Mutating a minibinder against a Vibrionaceae outer membrane protein

The target is an outer membrane protein with a beta-barrel domain, from Vibrionaceae: MKKALLLTAILSSFASVASAQDFGGFYLGAGLGTTDFDDGGLIDDANDYTNNAARLSTDSDGTTLKLIAGYQINRIVGIEAQYTKYGDTDVKALGTKLGTLKHDSFAISANLGYTFDNGLRPFGTIGLGSISYEEKGTGEAQGFDFDDNGGALRAGLGLEYAPASFNGFAIRAGYEADFYVMEVGIEDYSQSVGSFYIGSTYKF

The starting binder is a helical minibinder of 81 residues: MYEEAIEFIENMQNEPYSPVEIFLSFNAAMRLVKLMNLRVRAEEDGEEGERIRRAIAELEDRLEAVLTELRRLKRERERRQ

Predicted structure:
């Protein structure tokens, strides 16, 4: 009886300390953003190797979609999983679009920040995931696709706003990127694809 | 097929490639690189080795398809000259 009361008191004390309970809970959300592809110098090297006969270029104008799920543990730390479908990146040769790069990622990150009493949360993310890369041929190149996948490092920064009056809804804006290495023969290219995004979440 | 994929890239400086020829030449080069990376592991045992050998076979088929189209486009370009 007394030992159970002590254990209950100890567990209740942890719950009270962890009960920045205004901040804890599971959340689900989605976001929309820009797409920012960095080929890590691959395009420049390909153009240089052919004495600029190829004149390859990329153009990233597509919209990125994010699905967000996570658990905020306290006002500082959370764990977040995301599926990100990056917007398309056009691949051009001699100024003509012949292909589309498509990137998808799934990542699990630590969300580290501080949720102030007014609901404002500056935060950063760091995590690991997978990235899928696909190049689809278009026009005269239709049907000539290429795909690959690999591991990625994820990092980001953002600001989230979830005052009590939002009743569990939050709005966030931020920048997140996936960093990966593409191996091309004896050369490795550190590539990244990132998004400046706005999103909304609901905490249960 | 490996030497031919490289030749398409190297000949690009010397011939008036169309945009699609440029794109497919680099598409073939990327497949070649992936094949070379996988062939280092082609003799692995077990399930992983079998998966690698299947991936190699698939990539070789896709590379040959790209090279076939490049050959067709080159013949078209040469007929117009």
């Amino acid at each position: 009886m007394k030992k159970a009361l002590l254990l209950t008191a100890i567990l209740s004390s942890f719950a009270s300390v962890a009960s920045a309970q205004d901040f804890g809970g599971f959340y689900l959300g989605a976001g929309l953003g820009t797409t920012d592809f960095d080929d890590g110098g691959l395009i420049d090297d390909a153009n240089d190797y052919t004495n600029n006969a190829a004149r390859l270029s990329t153009d990233s104008d597509g919209t990125t979609l994010k699905l967000i799920a996570g658990y905020q543990i306290n006002r500082i730390v959370g764990i977040e999983a995301q599926y990100t479908k990056y917007g398309d990146t056009d691949v051009k040769a001699l100024g003509t679009k012949l292909g589309t790069l498509k990137h998808d990622s799934f990542a699990i990150s630590a969300n580290l920040g501080y949720t102030f009493d007014n609901g404002l949360r500056p935060f950063g993310t760091i995590g690991l995931g997978s990235i899928s890369y696909e190049e689809k041929g278009t026009g005269e190149a239709q049907g000539f696709d290429f795909d690959d996948n690999g591991g990625a490092l994820r990092a980001g920064l953002g600001l989230e706003y979830a005052p009590a009056s939002f009743n569990g809804f939050a709005i966030r804006a931020g920048y997140e990127a996936d960093f990966y290495v593409m191996e091309v023969g004896i050369e490795d290219y550190s590539q990244s694809v990132g998004s400046f995004y706005i999103g909304s979440t609901y905490k249960f | 097929m490996y030497e031919e994929a490289i030749e398409f890239i190297e000949n690009m400086q010397n011939e008036p490639y169309s945009p699609v020829e440029i794109f497919l030449s680099f598409n073939a080069a990327m497949r070649l690189v992936k094949l070379m990376n996988l062939r280092v592991r082609a003799e692995e045992d077990g399930e992983e080795g079998e998966r690698i050998r299947r991936a190699i076979a698939e990539l070789e088929d896709r590379l040959e398809a790209v090279l076939t189209e490049l050959r067709r486009l080159k013949r078209e370009r040469e007929r117009r000259q």

The site spans strands, loops and helical segments of the target. It offers hydrophobic side chains such as Tyr49, Leu98, Phe144, Phe146 and Val184, along with the acidic Glu135, Asp145, Asp147, Asp148 and Glu183. The binder meets it mainly through helix 2, with helices 1 and 3 touching the edges. All structures here, and all verdicts on binding, are computed rather than measured. Each variant is made from the best design so far and compared with it.

The first variant changes binder Arg31 to Glu. This helix 2 arginine hydrogen bonds to the backbone of target Asp145 and rests against Phe146. The calculation rates the variant about the same, so the starting design stays. Glu31 keeps the Phe146 contact but loses the hydrogen bond, which suggests that neither that bond nor the positive charge is essential here.

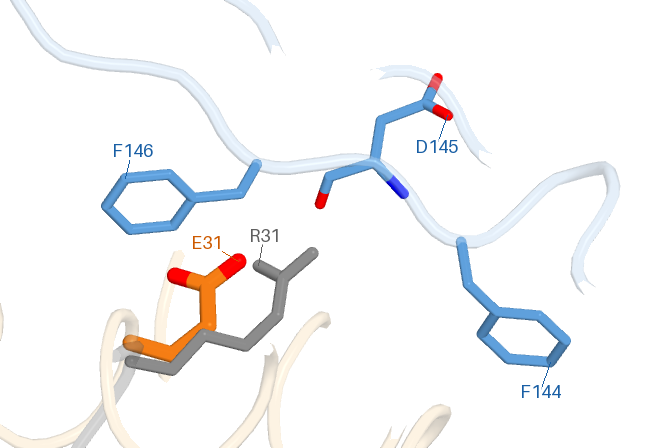
Binder Arg31 to Glu, with the old side chain in gray, the new one in orange, and target Phe144, Asp145 and Phe146 in blue. Dashes in these pictures mark polar contacts in a single prediction; the text follows the consensus of the predictions, so the two can differ.

Next comes Phe23 to Ala, also on helix 2, where the ring lies against target Leu98, Gly99, Glu135, Gly137 and Ala141. The variant ranks lower and cannot be placed reliably on the target. Glycines leave room for a large side chain to lie close to a strand, and a methyl group probably leaves that space empty.

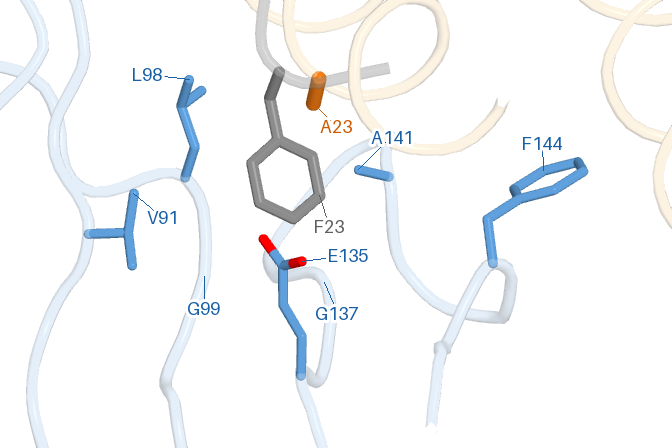
Binder Phe23 to Ala, with target Val91, Leu98, Gly99, Glu135, Gly137 and Ala141.

Another variant pairs Phe23 to Ala with Val33 to Gly, removing both that ring and a helix 2 side chain that touches target Val184. The predicted effect is negative, and no dependable binding geometry emerges. Losing the ring could account for this alone, so the contribution of the glycine is unknown.

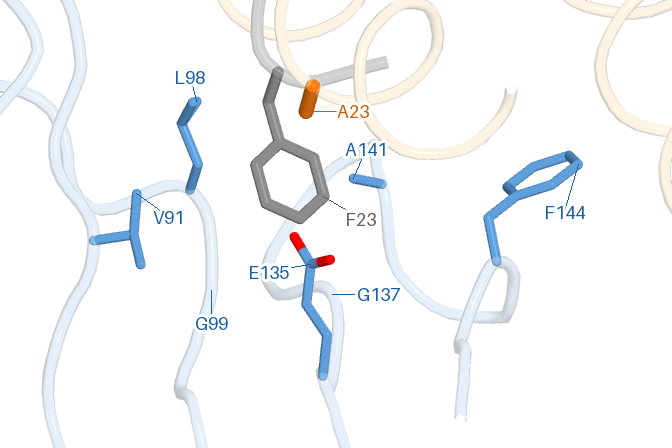
The Phe23 to Ala mutation of this pair, near target Leu98, Gly99, Glu135 and Gly137.

Asn27 to Arg and Arg31 to Lys are then made together. Both original helix 2 residues hydrogen bond to the target backbone, Asn27 at Phe144 and Arg31 at Asp145. The pair is disfavored by the calculation, which leaves the binder's position uncertain. A long arginine may fit poorly where a short amide reaches the backbone, though this variant does not separate the mutations.

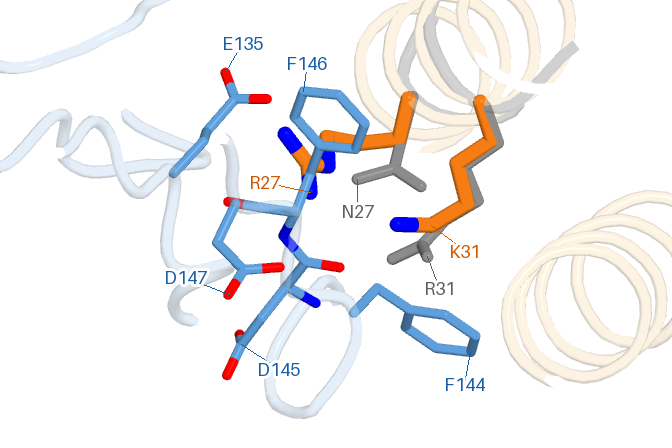
Binder Asn27 to Arg and Arg31 to Lys, overlaid on the earlier design's pose, with target Glu135 and Phe144 through Asp147.

Phe23 to Tyr adds a hydroxyl to the binder ring that covers target Gly99 and Gly137. Predicted binding is essentially unchanged, and Phe23 stays. The tyrosine keeps much of the packing, trades Gly137 for Val91, and hydrogen bonds to target Glu135. Taken with the alanine result, this suggests that the ring matters and the extra polar bond brings little net gain.

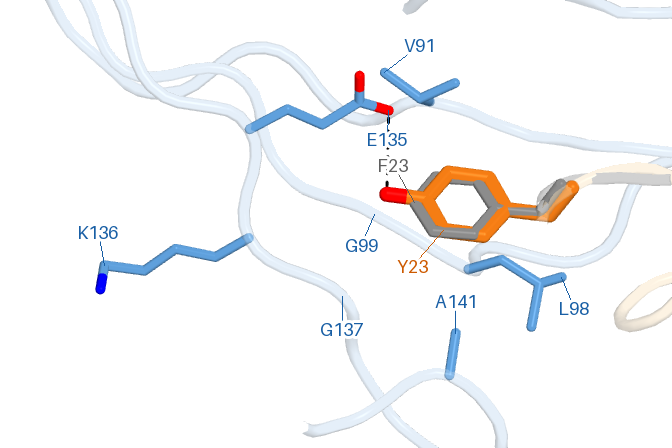
Binder Phe23 to Tyr, among target Val91, Leu98, Gly99, Glu135 and Ala141.

One helical turn along, binder Phe26 sits against target Ala46, Ala54 and Leu56. Changing Phe26 to His is predicted to diminish binding, and the resulting complex is too uncertain to read contacts from. The smaller, more polar ring is probably a poor match for this nonpolar patch.

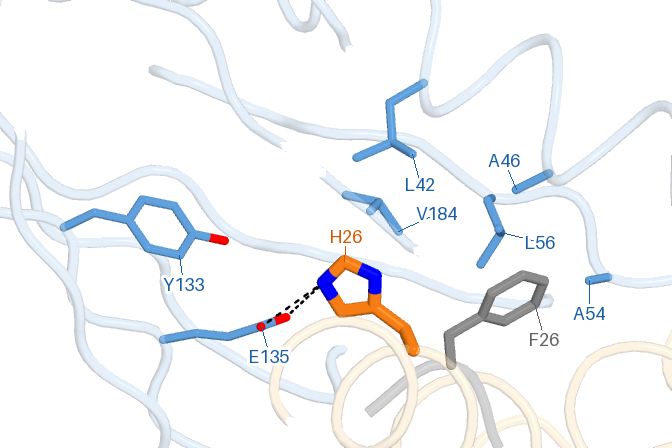
Binder Phe26 to His, with target Leu42, Ala46, Ala54, Leu56 and Val184.

On helix 1, Ile9 to Val shortens a side chain that leans on target Tyr49. The predicted effect is neutral, and the mutation is not kept. Valine still reaches Tyr49, and binder Glu10 now touches it too, so this edge appears to tolerate a small trim.

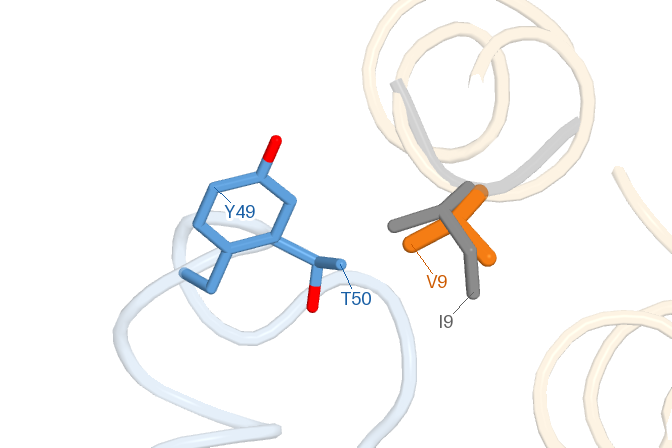
Binder Ile9 to Val, beside target Tyr49 and Thr50.

The next variant puts two aromatic residues on helix 2, Val20 to Trp and Arg31 to Tyr. Val20 contacts target Leu98, Glu140 and Ala141, while Arg31 meets Asp145 and Phe146. The modelled interface deteriorates, with no trustworthy arrangement of the two chains. Tryptophan may crowd the target loop, but the tyrosine could also be responsible.

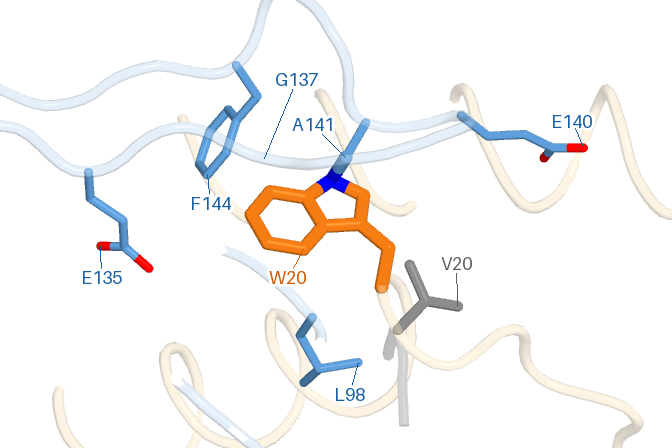
Binder Val20 to Trp, near target Leu98, Glu140, Ala141 and Phe144.

Met30 to Lys is tried with Val33 to Ala. Both helix 2 residues touch target Val184, and the methionine also touches Phe146. This variant ranks higher and becomes the best design so far, carrying both mutations forward. Lys30 retains the methionine's packing partners while adding a hydrogen bond to target Tyr133 and a salt bridge with Glu135. Ala33 lies against target Glu183, Val184 and Gly185, and binder Met12 and Gln13 pick up Tyr49. Lysine plausibly suits this spot because its hydrocarbon stem crosses a nonpolar surface to deliver a charge to polar partners, while alanine may let the helix sit closer. Neither mutation can be credited alone.

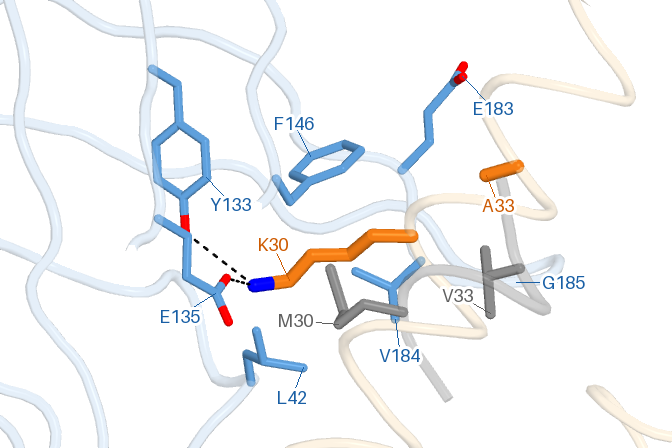
Binder Met30 to Lys and Val33 to Ala, with target Tyr133, Glu135, Phe146, Glu183, Val184 and Gly185.

On this new background, Phe23 to Ala is combined with Lys30 to Ala, removing the ring over target Gly99 and the amine that meets Tyr133 and Glu135. The variant is strongly disfavored by the calculation and has no well-defined placement. The drop is larger than for Phe23 to Ala earlier, which fits a useful role for Lys30, although the backgrounds differ.

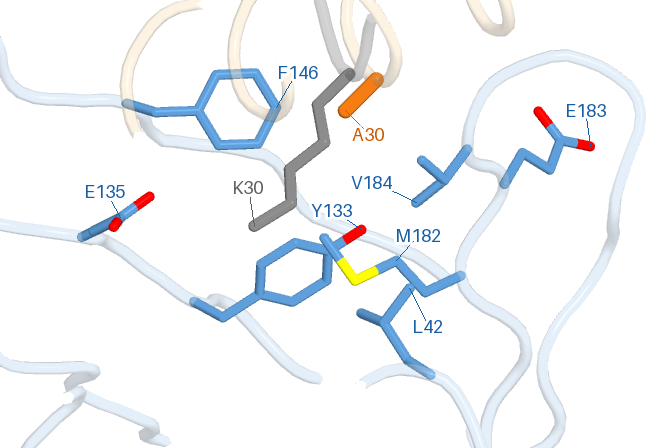
Binder Lys30 to Ala, with target Tyr133, Glu135, Phe146 and Val184.

Farther along helix 2, Asn37 hydrogen bonds to target Glu183. The mutation Asn37 to Arg is predicted to boost binding and joins the best design so far. The arginine forms salt bridges with target Asp148 and Glu183. Its length and broad, positively charged tip likely let it span acidic groups that the short, neutral asparagine cannot.

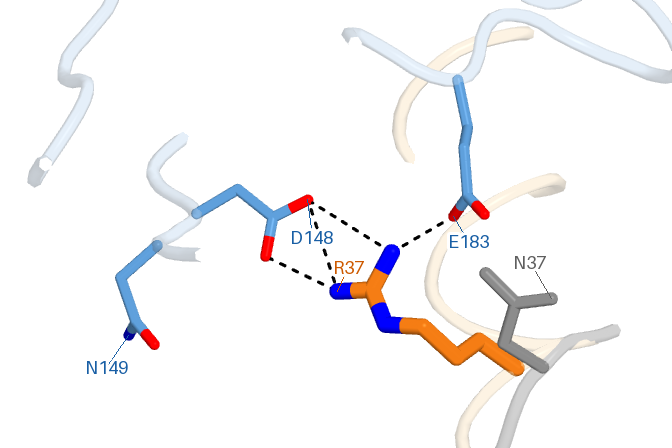
Binder Asn37 to Arg, with target Asp148, Asn149 and Glu183.

Val20 to Phe and Lys34 to Tyr follow, both on helix 2. Val20 now touches target Glu140 and Ala141, and Lys34 runs along Phe146 and Asp148 and hydrogen bonds to the backbone of Asp147. The variant ranks far lower, and its contacts cannot be assigned with confidence. Added bulk at position 20 may again be a problem, as may losing a positive charge beside the target's aspartates, but neither is tested alone.

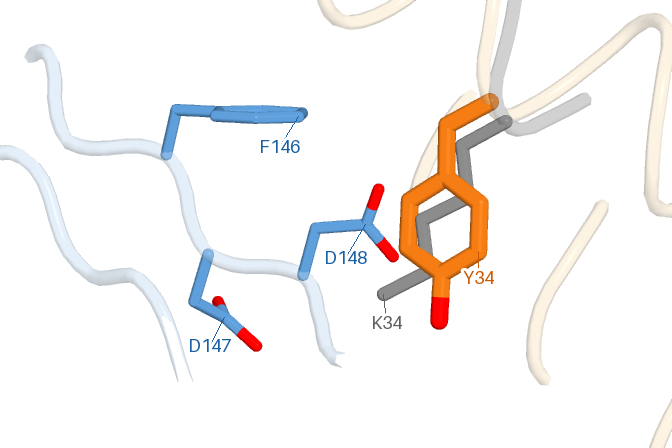
Binder Lys34 to Tyr, beside target Phe146, Asp147 and Asp148.

Arg31 to Lys now returns by itself, replacing an arginine that still meets the backbone of target Asp145 and the side of Phe146. The modelled interface improves greatly, and Lys31 is carried forward. The lysine keeps the same partners, and nearby binder Asn27 gains a hydrogen bond to target Glu135. A slimmer side chain might let the helix settle better, but the contacts do not fully explain so large a gain. The same mutation was part of a disfavored pair on the starting design, which shows why a paired result is no verdict on each member.

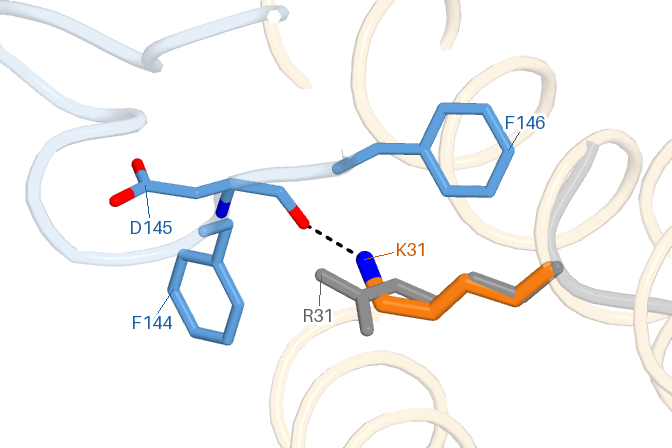
Binder Arg31 to Lys, with target Phe144, Asp145 and Phe146.

Ala29 to Tyr alters a helix 2 residue that touches target Val184 and shares a backbone-to-backbone hydrogen bond with Gly185. The predicted effect is negative. Tyr29 still touches Val184, but the backbone bond disappears and the contacts of helix 1 shift around target Tyr49 and Thr50. The large ring probably prevents the close approach that alanine allows.

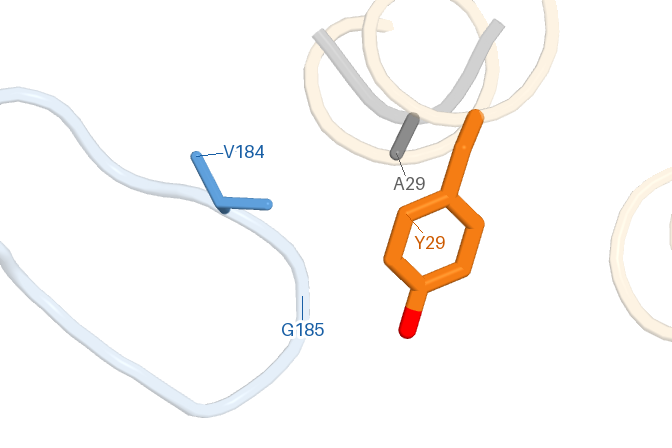
Binder Ala29 to Tyr, next to target Val184 and Gly185.

Lys30 to Leu is made with Met36 to Leu. Binder Lys30 engages target Tyr133, Glu135, Phe146 and Val184, whereas Met36, on the same helix, only grazes Gly185 and Ile186. The pair is predicted to diminish binding sharply and yields no reliable model of the complex. Leucine cannot replace the lysine's polar bonds, which seems the likelier cause, though an effect at position 36 is not excluded.

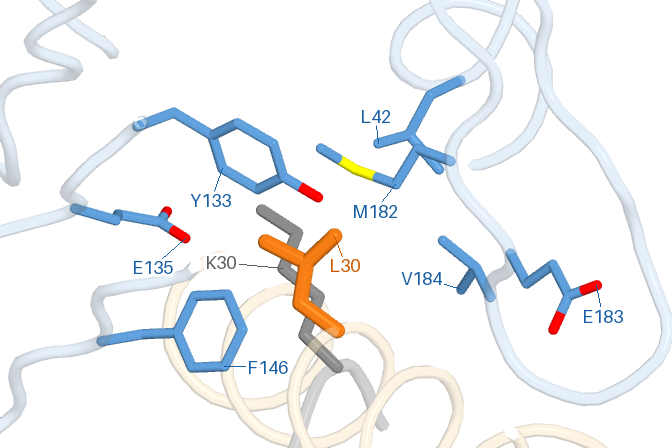
Binder Lys30 to Leu, with target Leu42, Tyr133, Glu135, Phe146 and Val184.

Another variant combines Asn27 to Thr with Arg37 to Lys. Binder Asn27 hydrogen bonds to target Glu135 and the backbone of Phe144, and Arg37 bridges Asp148 and Glu183. It ranks much lower. Thr27 keeps the bond to Glu135 but loses the one to Phe144, while Lys37 preserves the salt bridges and also lies against Glu183. The lost backbone bond is the more visible explanation, but lysine may also be an imperfect substitute for arginine here.

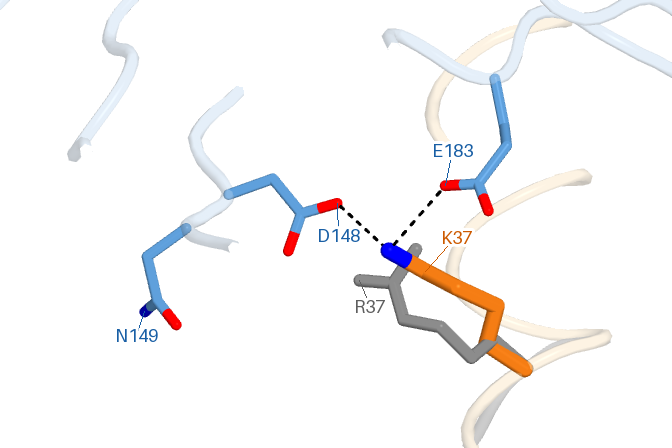
Binder Arg37 to Lys, with target Asp148, Asn149 and Glu183.

The best design overall carries Met30 to Lys, Arg31 to Lys, Val33 to Ala and Asn37 to Arg. It ranks far higher than the starting design, and its interface is predicted with confidence.

Its sequence is: MYEEAIEFIENMQNEPYSPVEIFLSFNAAKKLAKLMRLRVRAEEDGEEGERIRRAIAELEDRLEAVLTELRRLKRERERRQ

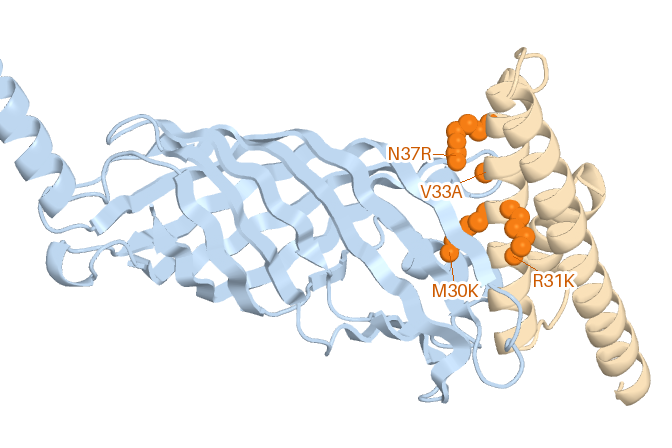
The final complex, with the target in pale blue, the binder in pale orange, and the side chains that differ from the start as orange spheres.

Against this target, the predictions favor a helix 2 that combines aromatic packing with well-placed positive charges. Binder position 23 calls for a ring, Phe or Tyr, over target Gly99 and Leu98, and position 26 does better with Phe than with His. Asn27 supplies a compact amide that links target Glu135 to the Phe144 backbone. Alanines at 29 and 33 fit closely against target Val184 and Gly185. The favored charges are Lys30 toward target Tyr133 and Glu135, Lys34 beside Asp147 and Asp148, and Arg37 between Asp148 and Glu183. In that setting Lys is strongly preferred to Arg at position 31, so shape appears to matter as well as charge.

The calculations argue against removing the ring at binder position 23, making 26 more polar, or putting a large ring at 29. With less certainty, because the evidence comes from paired mutations, they also discourage bulky aromatics at 20, replacing Asn27, and giving up the positive charge at 30 or 34.